User: The target is a STAS domain-containing protein from Picosynechococcus: MDINQQAVILRPNYTLVAPNLDGFWRSLHRAINDELSQEILVDLQQVEFIDSAAAVVLSQGTKLAEAHGKRLGCCGINSQVRMVLELTQMEQFVRIFENEAEFFTQTSQLFAA

The starting binder is a nanobody: QVQLVESGGGLVQAGGSLRLSCAASGRTSSIYISGWFRQAPGKEREFVAAIVSSDGSTYYADSVKGRFTISRDNAKNTVYLQMNSLKPEDTAVYYCAAFTLEPLSERITRLNYYWGQGTQVTVSS

Co-folded model of the target and the binder:
């Protein structure tokens, strides 16, 4: 079915910190509210740094997606991004995958009852 | 747009083998991931195996690792699932899937899912 058969991949190509976080927020909210998509992936492979505000944004995005009945994950993180997620304790709220293929191949496992 | 046609399902005794095929047609150059999912009666669809078009990387569900092999024939736009050492628990309708990429902007890509109609695999003991 077309409406339930789509996903959106967000591929930011900058460091996720203020001031560029607003644009990322808008894209994330648009993807979560898009009735055509049931899955959202934030591919961070081009992101060398995040700050604690970006980690909170990812956690809040995950919660918002869940509230809309959607799966949101992140992939492609480097060691700095992982460290910030761990230090802020956001790794327990943000769903992290190694890459895009892992996210999409695990769709049924993540939503199985 | 992509169309998928599965073949190769059937009835087989436990311990036996089957080979499923999935022929793709249409805009096959946009296929990013090809794969197989399965659904037993009363259960949710579950992932079985996938292959990434760009580098040939493969992924398997834990329940099938070592028994199932996914492969691709690029010349025929066909993906195969070789199923060995079959168990009654493998009984399901097997669906071929293709995930295509549709760039919307430099930073936003839509991924579209296409499914075949499914082929029944029944493993008797």
């Amino acid at each position: 079915m077309d409406i339930n058969q789509q996903a959106v991949i967000l591929r930011p190509n900058y460091t996720l910190v203020a001031p560029n976080l607003d644009g990322f927020w808008r894209s994330l909210h648009r993807a979560i509210n898009d009735e055509l998509s049931q899955e959202i992936l934030v591919d961070l492979q081009q992101v060398e740094f995040i700050d604690s505000a970006a980690a909170v944004v990812l956690s809040q995005g995950t919660k918002l997606a869940e509230a809309h009945g959607k799966r949101l994950g992140c992939c492609g993180i480097n060691s700095q991004v992982r460290m910030v997620l761990e230090l802020t304790q956001m790794e327990q709220f943000v769903r992290i995958f190694e890459n895009e293929a892992e996210f999409f191949t695990q769709t049924s496992q993540l939503f199985a009852a | 747009q992509v169309q998928l046609v599965e073949s190769g399902g059937g009835l087989v005794q436990a311990g036996g083998s089957l080979r499923l095929s999935c022929a793709a047609s249409g805009r096959t150059s946009s296929i990013y991931i090809s794969g197989w999912f399965r659904q037993a009666p009363g259960k949710e669809r579950e992932f079985v195996a996938a292959i990434v078009s760009s580098d040939g990387s493969t992924y398997y569900a834990d329940s099938v690792k070592g028994r199932f092999t996914i492969s691709r024939d690029n010349a025929k736009n066909t993906v195969y699932l070789q199923m060995n050492s079959l168990k009654p628990e493998d009984t399901a309708v097997y669906y071929c899937a293709a995930f295509t990429l549709e760039p919307l902007s430099e930073r936003i890509t839509r991924l579209n899912y296409y499914w075949g109609q499914g082929t029944q695999v029944t493993v008797s003991s």

Where does it sit?

Advisor: Its CDR3 loop runs alongside a target strand, pairing backbone to backbone with Gln5, Ala7, Ile9 and Arg11. Residues from the CDRs and framework also cover the target helix around Glu100, Ala101, Phe104 and Thr105. Numbering is sequential along each chain, not by an antibody scheme. All structures and changes in binding here are predictions, not measurements.

User: What does R110N do in the first round?

Advisor: Binder Arg110 rests against target Gln6. With asparagine, the modelled interaction gets much weaker. No reliable pose emerges, so it is only an inference that arginine's reach or charge matters.

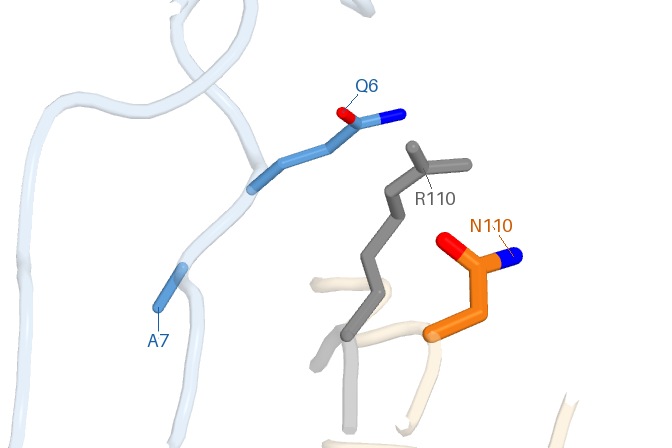
R110N overlaid on the earlier pose near target Gln6 and Ala7, with the old side chain gray, the new one orange and target residues blue. Dashes in these pictures mark polar contacts in a single prediction; some don't hold up in repeat predictions, and the text doesn't count them.

User: And Y59W, in CDR2?

Advisor: Binder Tyr59 hydrogen-bonds to target Asn99 and touches Ala101. The substitution greatly weakens the modelled interaction. The nanobody's placement becomes uncertain; tryptophan lacks the hydroxyl and may be too bulky.

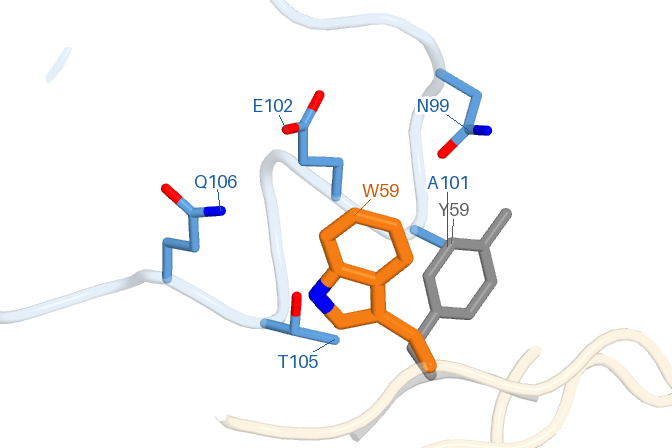
Y59W beside target Asn99, Ala101 and Thr105.

User: What about T109I?

Advisor: Binder Thr109 pairs with the backbone of target Ile9 and hydrogen-bonds to Arg11. The modelled interaction is about the same, so threonine stays. Isoleucine keeps the pairing and lies against both target residues, perhaps making up for the lost hydrogen bond.

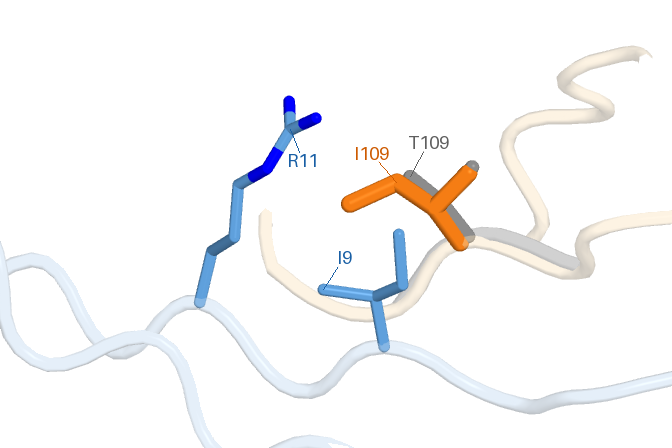
T109I beside target Ile9 and Arg11.

User: How does Y32I fare, in CDR1?

Advisor: Binder Tyr32 leans on target Glu100 and hydrogen-bonds to it. Isoleucine makes the modelled interaction far weaker. There is no dependable pose, but a short hydrocarbon cannot donate a hydrogen bond to a carboxylate, a plausible cost.

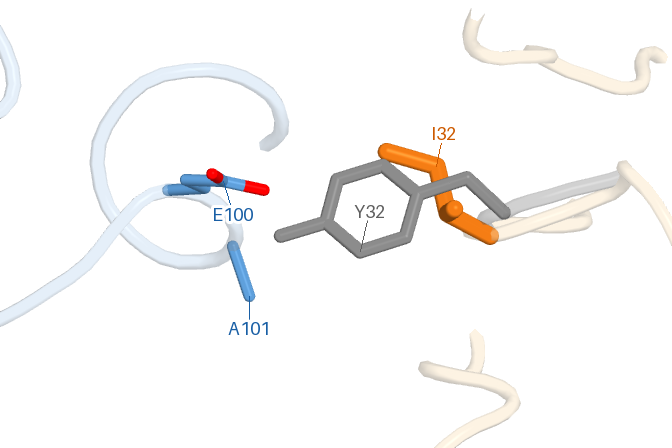
Y32I beside target Glu100 and Ala101.

User: What happens with R110W?

Advisor: This again replaces the arginine lying against target Gln6. The modelled interaction weakens sharply, and the complex cannot be placed with confidence. Size alone apparently does not stand in for a flexible, charged side chain.

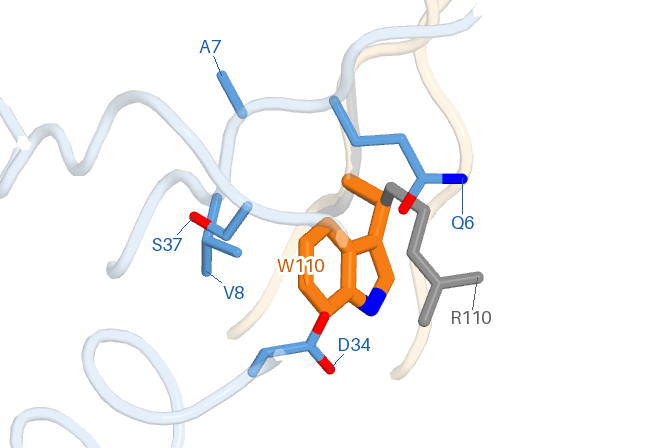
R110W near target Gln6, Val8 and Asp34.

User: And R107Y?

Advisor: Binder Arg107 pairs with the backbone of target Arg11 and touches Arg11, Asn13 and Tyr14. The result is a much weaker modelled interaction. Tyrosine keeps the pairing but packs only against Tyr14. Binder Glu106 loses its hydrogen bond to target Asn13, and binder Ile108 its contact with target Leu10, suggesting that the rigid ring disturbs the loop.

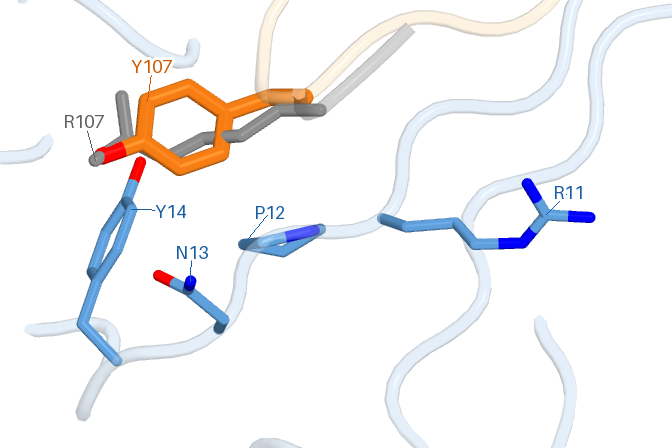
R107Y beside target Arg11, Asn13 and Tyr14.

User: What does N112W do?

Advisor: Binder Asn112 hydrogen-bonds to target Gln6. The modelled interaction hardly changes, and the substitution is not kept. Tryptophan rests on Gln6, while binder Arg110 gains a hydrogen bond to that residue and a salt bridge to target Asp34. These may merely offset the lost bond.

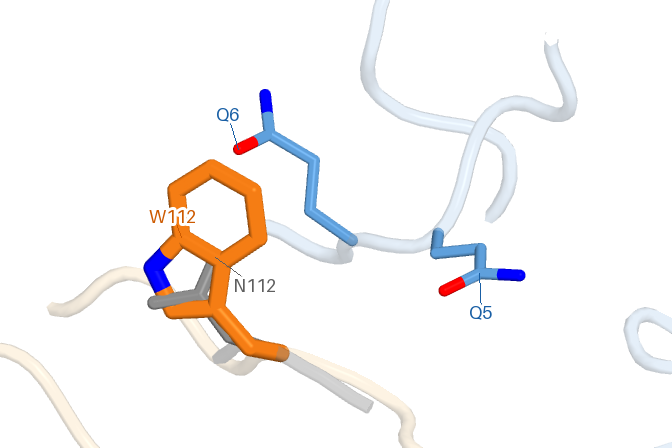
N112W beside target Gln5 and Gln6.

User: How about Y32N?

Advisor: This removes the ring and hydroxyl that meet target Glu100. The modelled interaction gets much weaker. Asparagine finds no lasting contact, and binder Glu106 loses its bond to target Asn13. Polarity without tyrosine's reach seems insufficient.

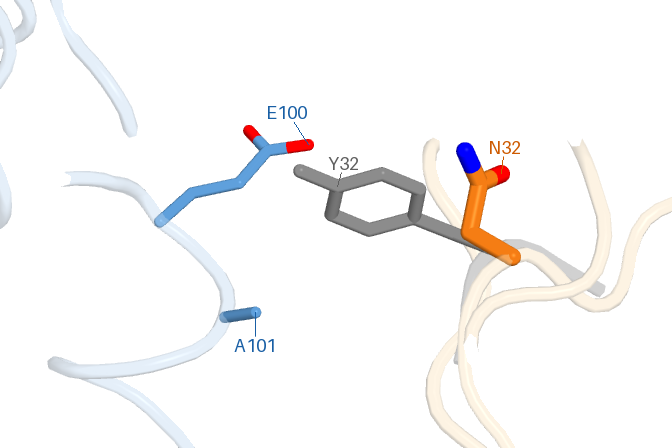
Y32N beside target Glu100 and Ala101.

User: What if A50Y and F99R come together?

Advisor: Binder Ala50 only grazes target Thr105, while binder Phe99 sits against target Phe104. Together the substitutions leave the modelled interaction far weaker, with no trustworthy pose. Crowding at 50 or a charge beside the target's ring could be responsible, but this round cannot separate them.

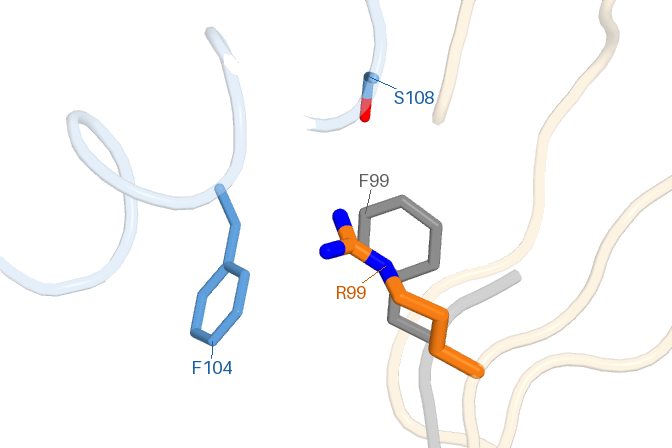
F99R near target Phe104 and Ser108.

User: And R107T?

Advisor: This replaces the arginine that touches target Arg11, Asn13 and Tyr14. The modelled interaction gets stronger, and this variant becomes the current lead. Threonine keeps the backbone pairing and fits against target Arg11 and Pro12, while binder Arg110 gains a hydrogen bond to target Gln6. A small, beta-branched residue favors an extended backbone, which may suit this strand better than arginine or tyrosine. The contact with target Leu10 disappears here too, so its loss alone probably does not explain R107Y.

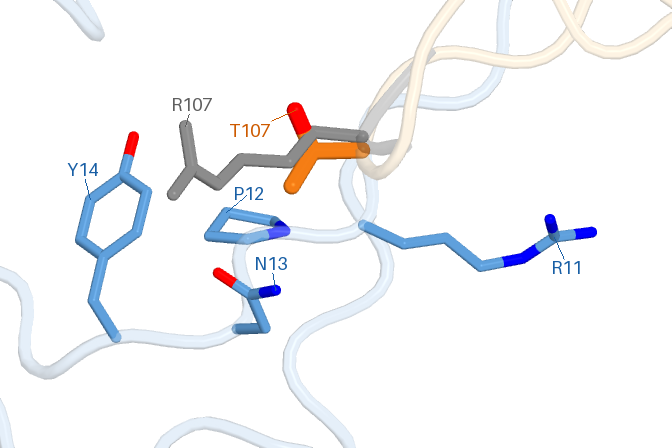
R107T beside target Arg11, Pro12, Asn13 and Tyr14.

User: What does Y113F do to the current lead?

Advisor: Binder Tyr113 pairs with the backbone of target Gln5, touches Gln5, Ala7 and Glu39, and hydrogen-bonds to Glu39. Without the hydroxyl, the modelled interaction is much weaker. The pairing survives, but the ring now meets target Phe111, and binder Arg110 loses its bond to target Gln6. The Glu39 bond probably holds the ring in place.

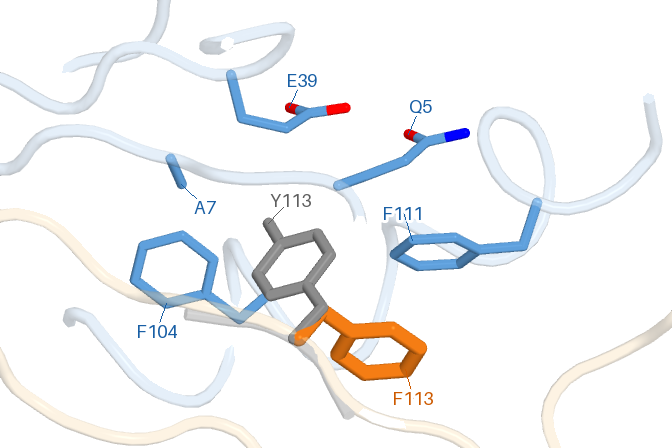
Y113F among target Gln5, Ala7, Glu39 and Phe111.

User: How does I33P fare?

Advisor: Binder Ile33 nestles against target Ala101 and Phe104. Proline greatly weakens the modelled interaction. No convincing pose results; it may both remove hydrophobic contact and distort CDR1.

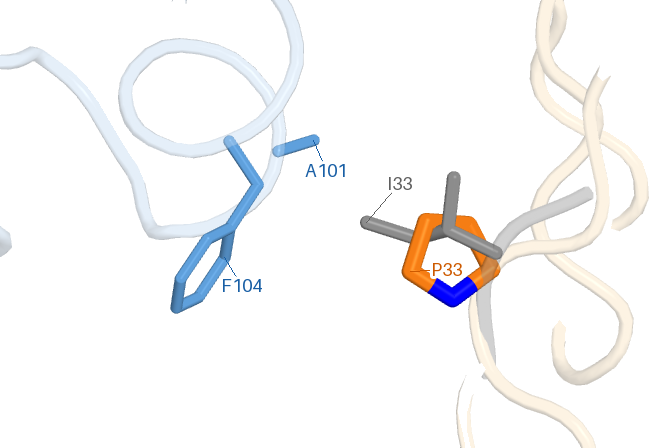
I33P beside target Ala101 and Phe104.

User: What about I108V with N112V?

Advisor: Binder Ile108 only brushes target Val8, Ile9 and Ser27, and binder Asn112 hydrogen-bonds to target Gln6. The pair strengthens the modelled interaction, so both join R107T in the current lead. Val108 lightly touches target Val8, Ile9 and Leu10, while Val112 packs against Gln6. Valine's preference for strands may help at 112, though neither substitution can be credited alone.

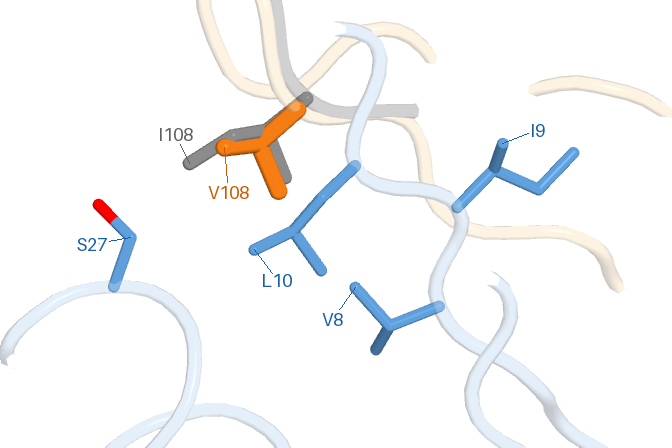
I108V near target Val8, Ile9, Leu10 and Ser27.

User: And Y32L with T109I?

Advisor: Binder Tyr32 hydrogen-bonds to target Glu100, and binder Thr109 to target Arg11 and the Ile9 backbone. The modelled interaction becomes far weaker. Leucine scarcely reaches Glu100, while isoleucine keeps the pairing and packs as it did earlier. Since T109I alone is neutral in the starting design, losing the tyrosine is the likelier cause.

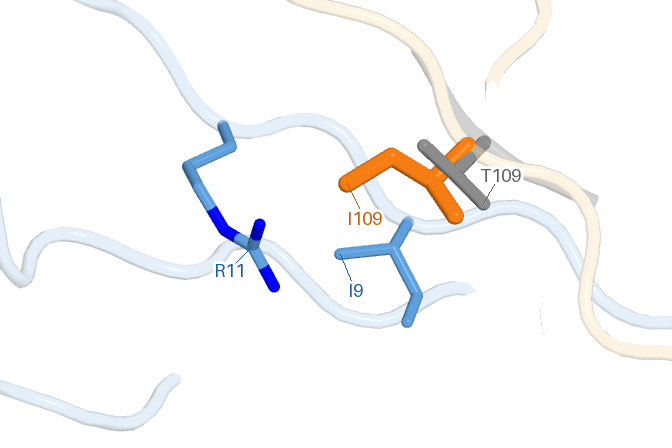
T109I beside target Ile9 and Arg11.

User: What does Y113F do with the valines present?

Advisor: Here binder Tyr113 touches target Gln5, Ala7 and Phe104 and still hydrogen-bonds to Glu39. Again the modelled interaction gets much weaker. Phenylalanine keeps the backbone pairing and contacts target Gln5, Phe104 and Leu110, but that packing apparently cannot replace the hydroxyl's bond.

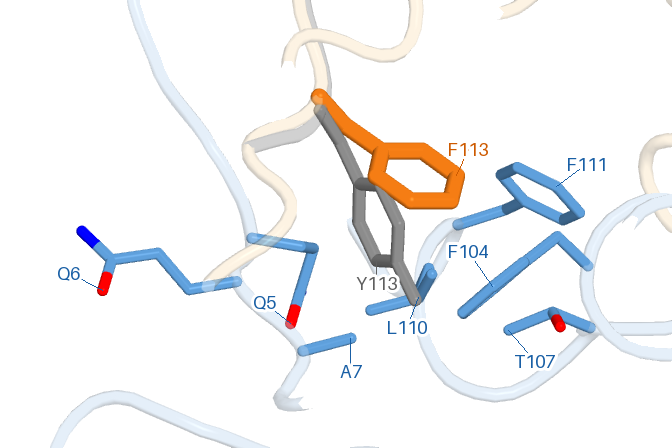
Y113F among target Gln5, Ala7, Phe104 and Leu110.

User: How about F99H?

Advisor: Binder Phe99 lies against target Phe104. Histidine weakens the modelled interaction. It still meets Phe104, but a smaller, more polar ring probably suits this hydrophobic spot less well.

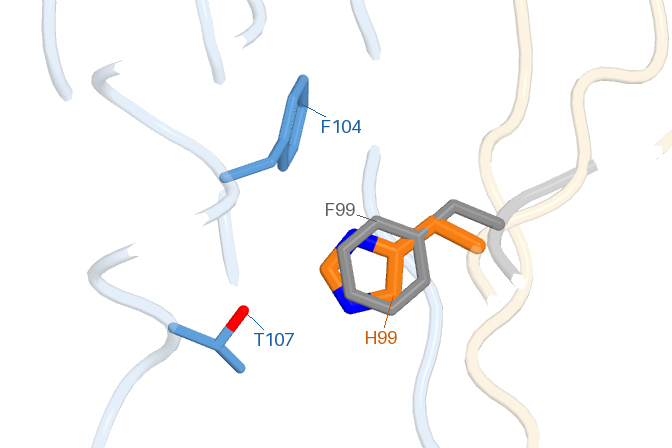
F99H beside target Phe104 and Thr107.

User: And R110N on the current lead?

Advisor: Binder Arg110 now both touches and hydrogen-bonds to target Gln6. The modelled interaction gets weaker. Asparagine retains a hydrogen bond but loses the packing, and binder Tyr113 loses contact with target Phe104. Arginine's long side chain seems to offer more than the bond alone.

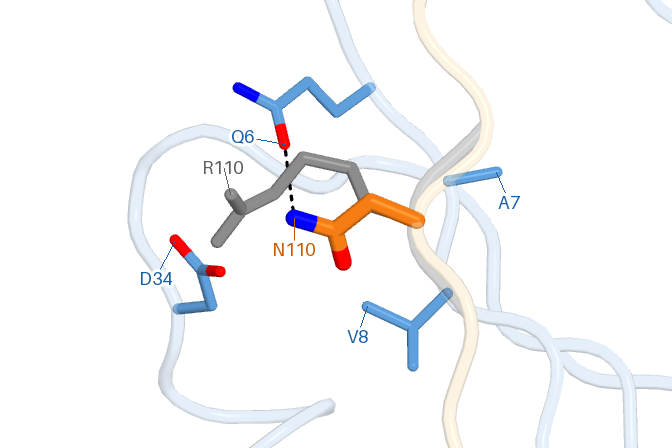
R110N near target Gln6, Val8 and Asp34.

User: What happens with T109Y?

Advisor: Binder Thr109 still pairs with target Ile9 and hydrogen-bonds to Arg11. Tyrosine gives a stronger modelled interaction and enters the current lead. The pairing persists and the ring lies against Arg11, although the hydrogen bond there is lost, as is the one from binder Arg110 to target Gln6. An aromatic face may suit arginine through cation–pi attraction, which isoleucine cannot offer.

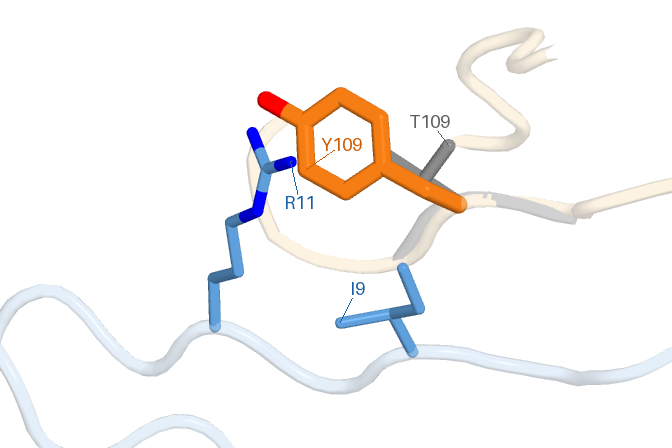
T109Y beside target Ile9 and Arg11.

User: And F99V?

Advisor: This replaces the binder ring resting on target Phe104. The modelled interaction comes out weaker, so phenylalanine stays. Valine still touches Phe104, but its neighbors shift: binder Phe37 gains contact with that ring and binder Leu111 loses it. Valine probably fills the space less completely.

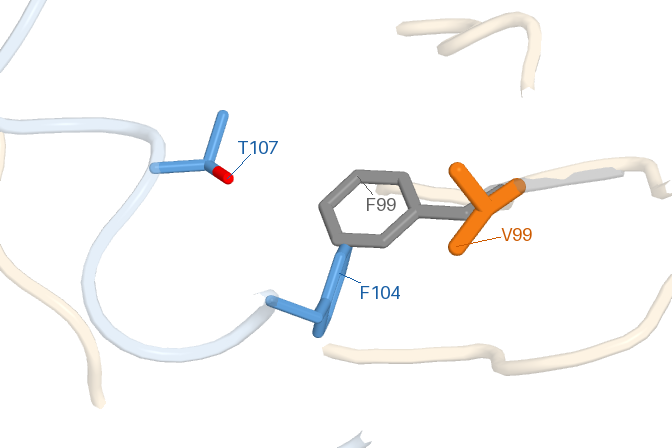
F99V beside target Phe104 and Thr107.

User: Which design is best overall?

Advisor: The one carrying R107T, I108V, T109Y and N112V, whose modelled interaction is much stronger than the starting design's and whose interface is confidently predicted. Its sequence is: QVQLVESGGGLVQAGGSLRLSCAASGRTSSIYISGWFRQAPGKEREFVAAIVSSDGSTYYADSVKGRFTISRDNAKNTVYLQMNSLKPEDTAVYYCAAFTLEPLSETVYRLVYYWGQGTQVTVSS

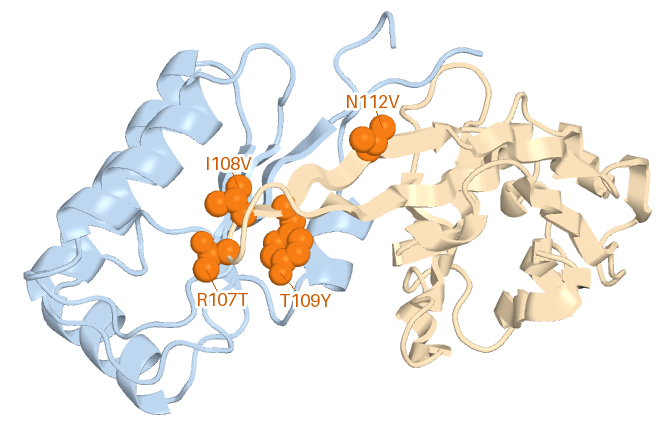
The whole final complex, with the target pale blue, the binder pale orange and the side chains that differ from the start as orange spheres.

User: What does this target want from a binder?

Advisor: The predictions favor a CDR3 that extends the target's sheet, with binder positions 107, 109, 111 and 113 pairing with the backbones of target Arg11, Ile9, Ala7 and Gln5. Along that strand they favor a compact threonine at 107, an aromatic tyrosine at 109 against target Arg11, and a long arginine at 110 against target Gln6. Valines at 108 and 112 help as a pair, and 112 does not appear to need a hydrogen-bonding side chain.

They also favor tyrosines at binder positions 32 and 113, whose hydroxyls reach target Glu100 and Glu39, and at 59, facing target Asn99. Around target Phe104, they favor hydrophobic cover from binder Ile33 and Phe99, alongside Leu111, which no round varies.

The predictions argue against shortening those tyrosines or removing their hydroxyls, and against tryptophan at 59, proline at 33, tyrosine at 107, asparagine or tryptophan at 110, and a smaller or more polar side chain at 99.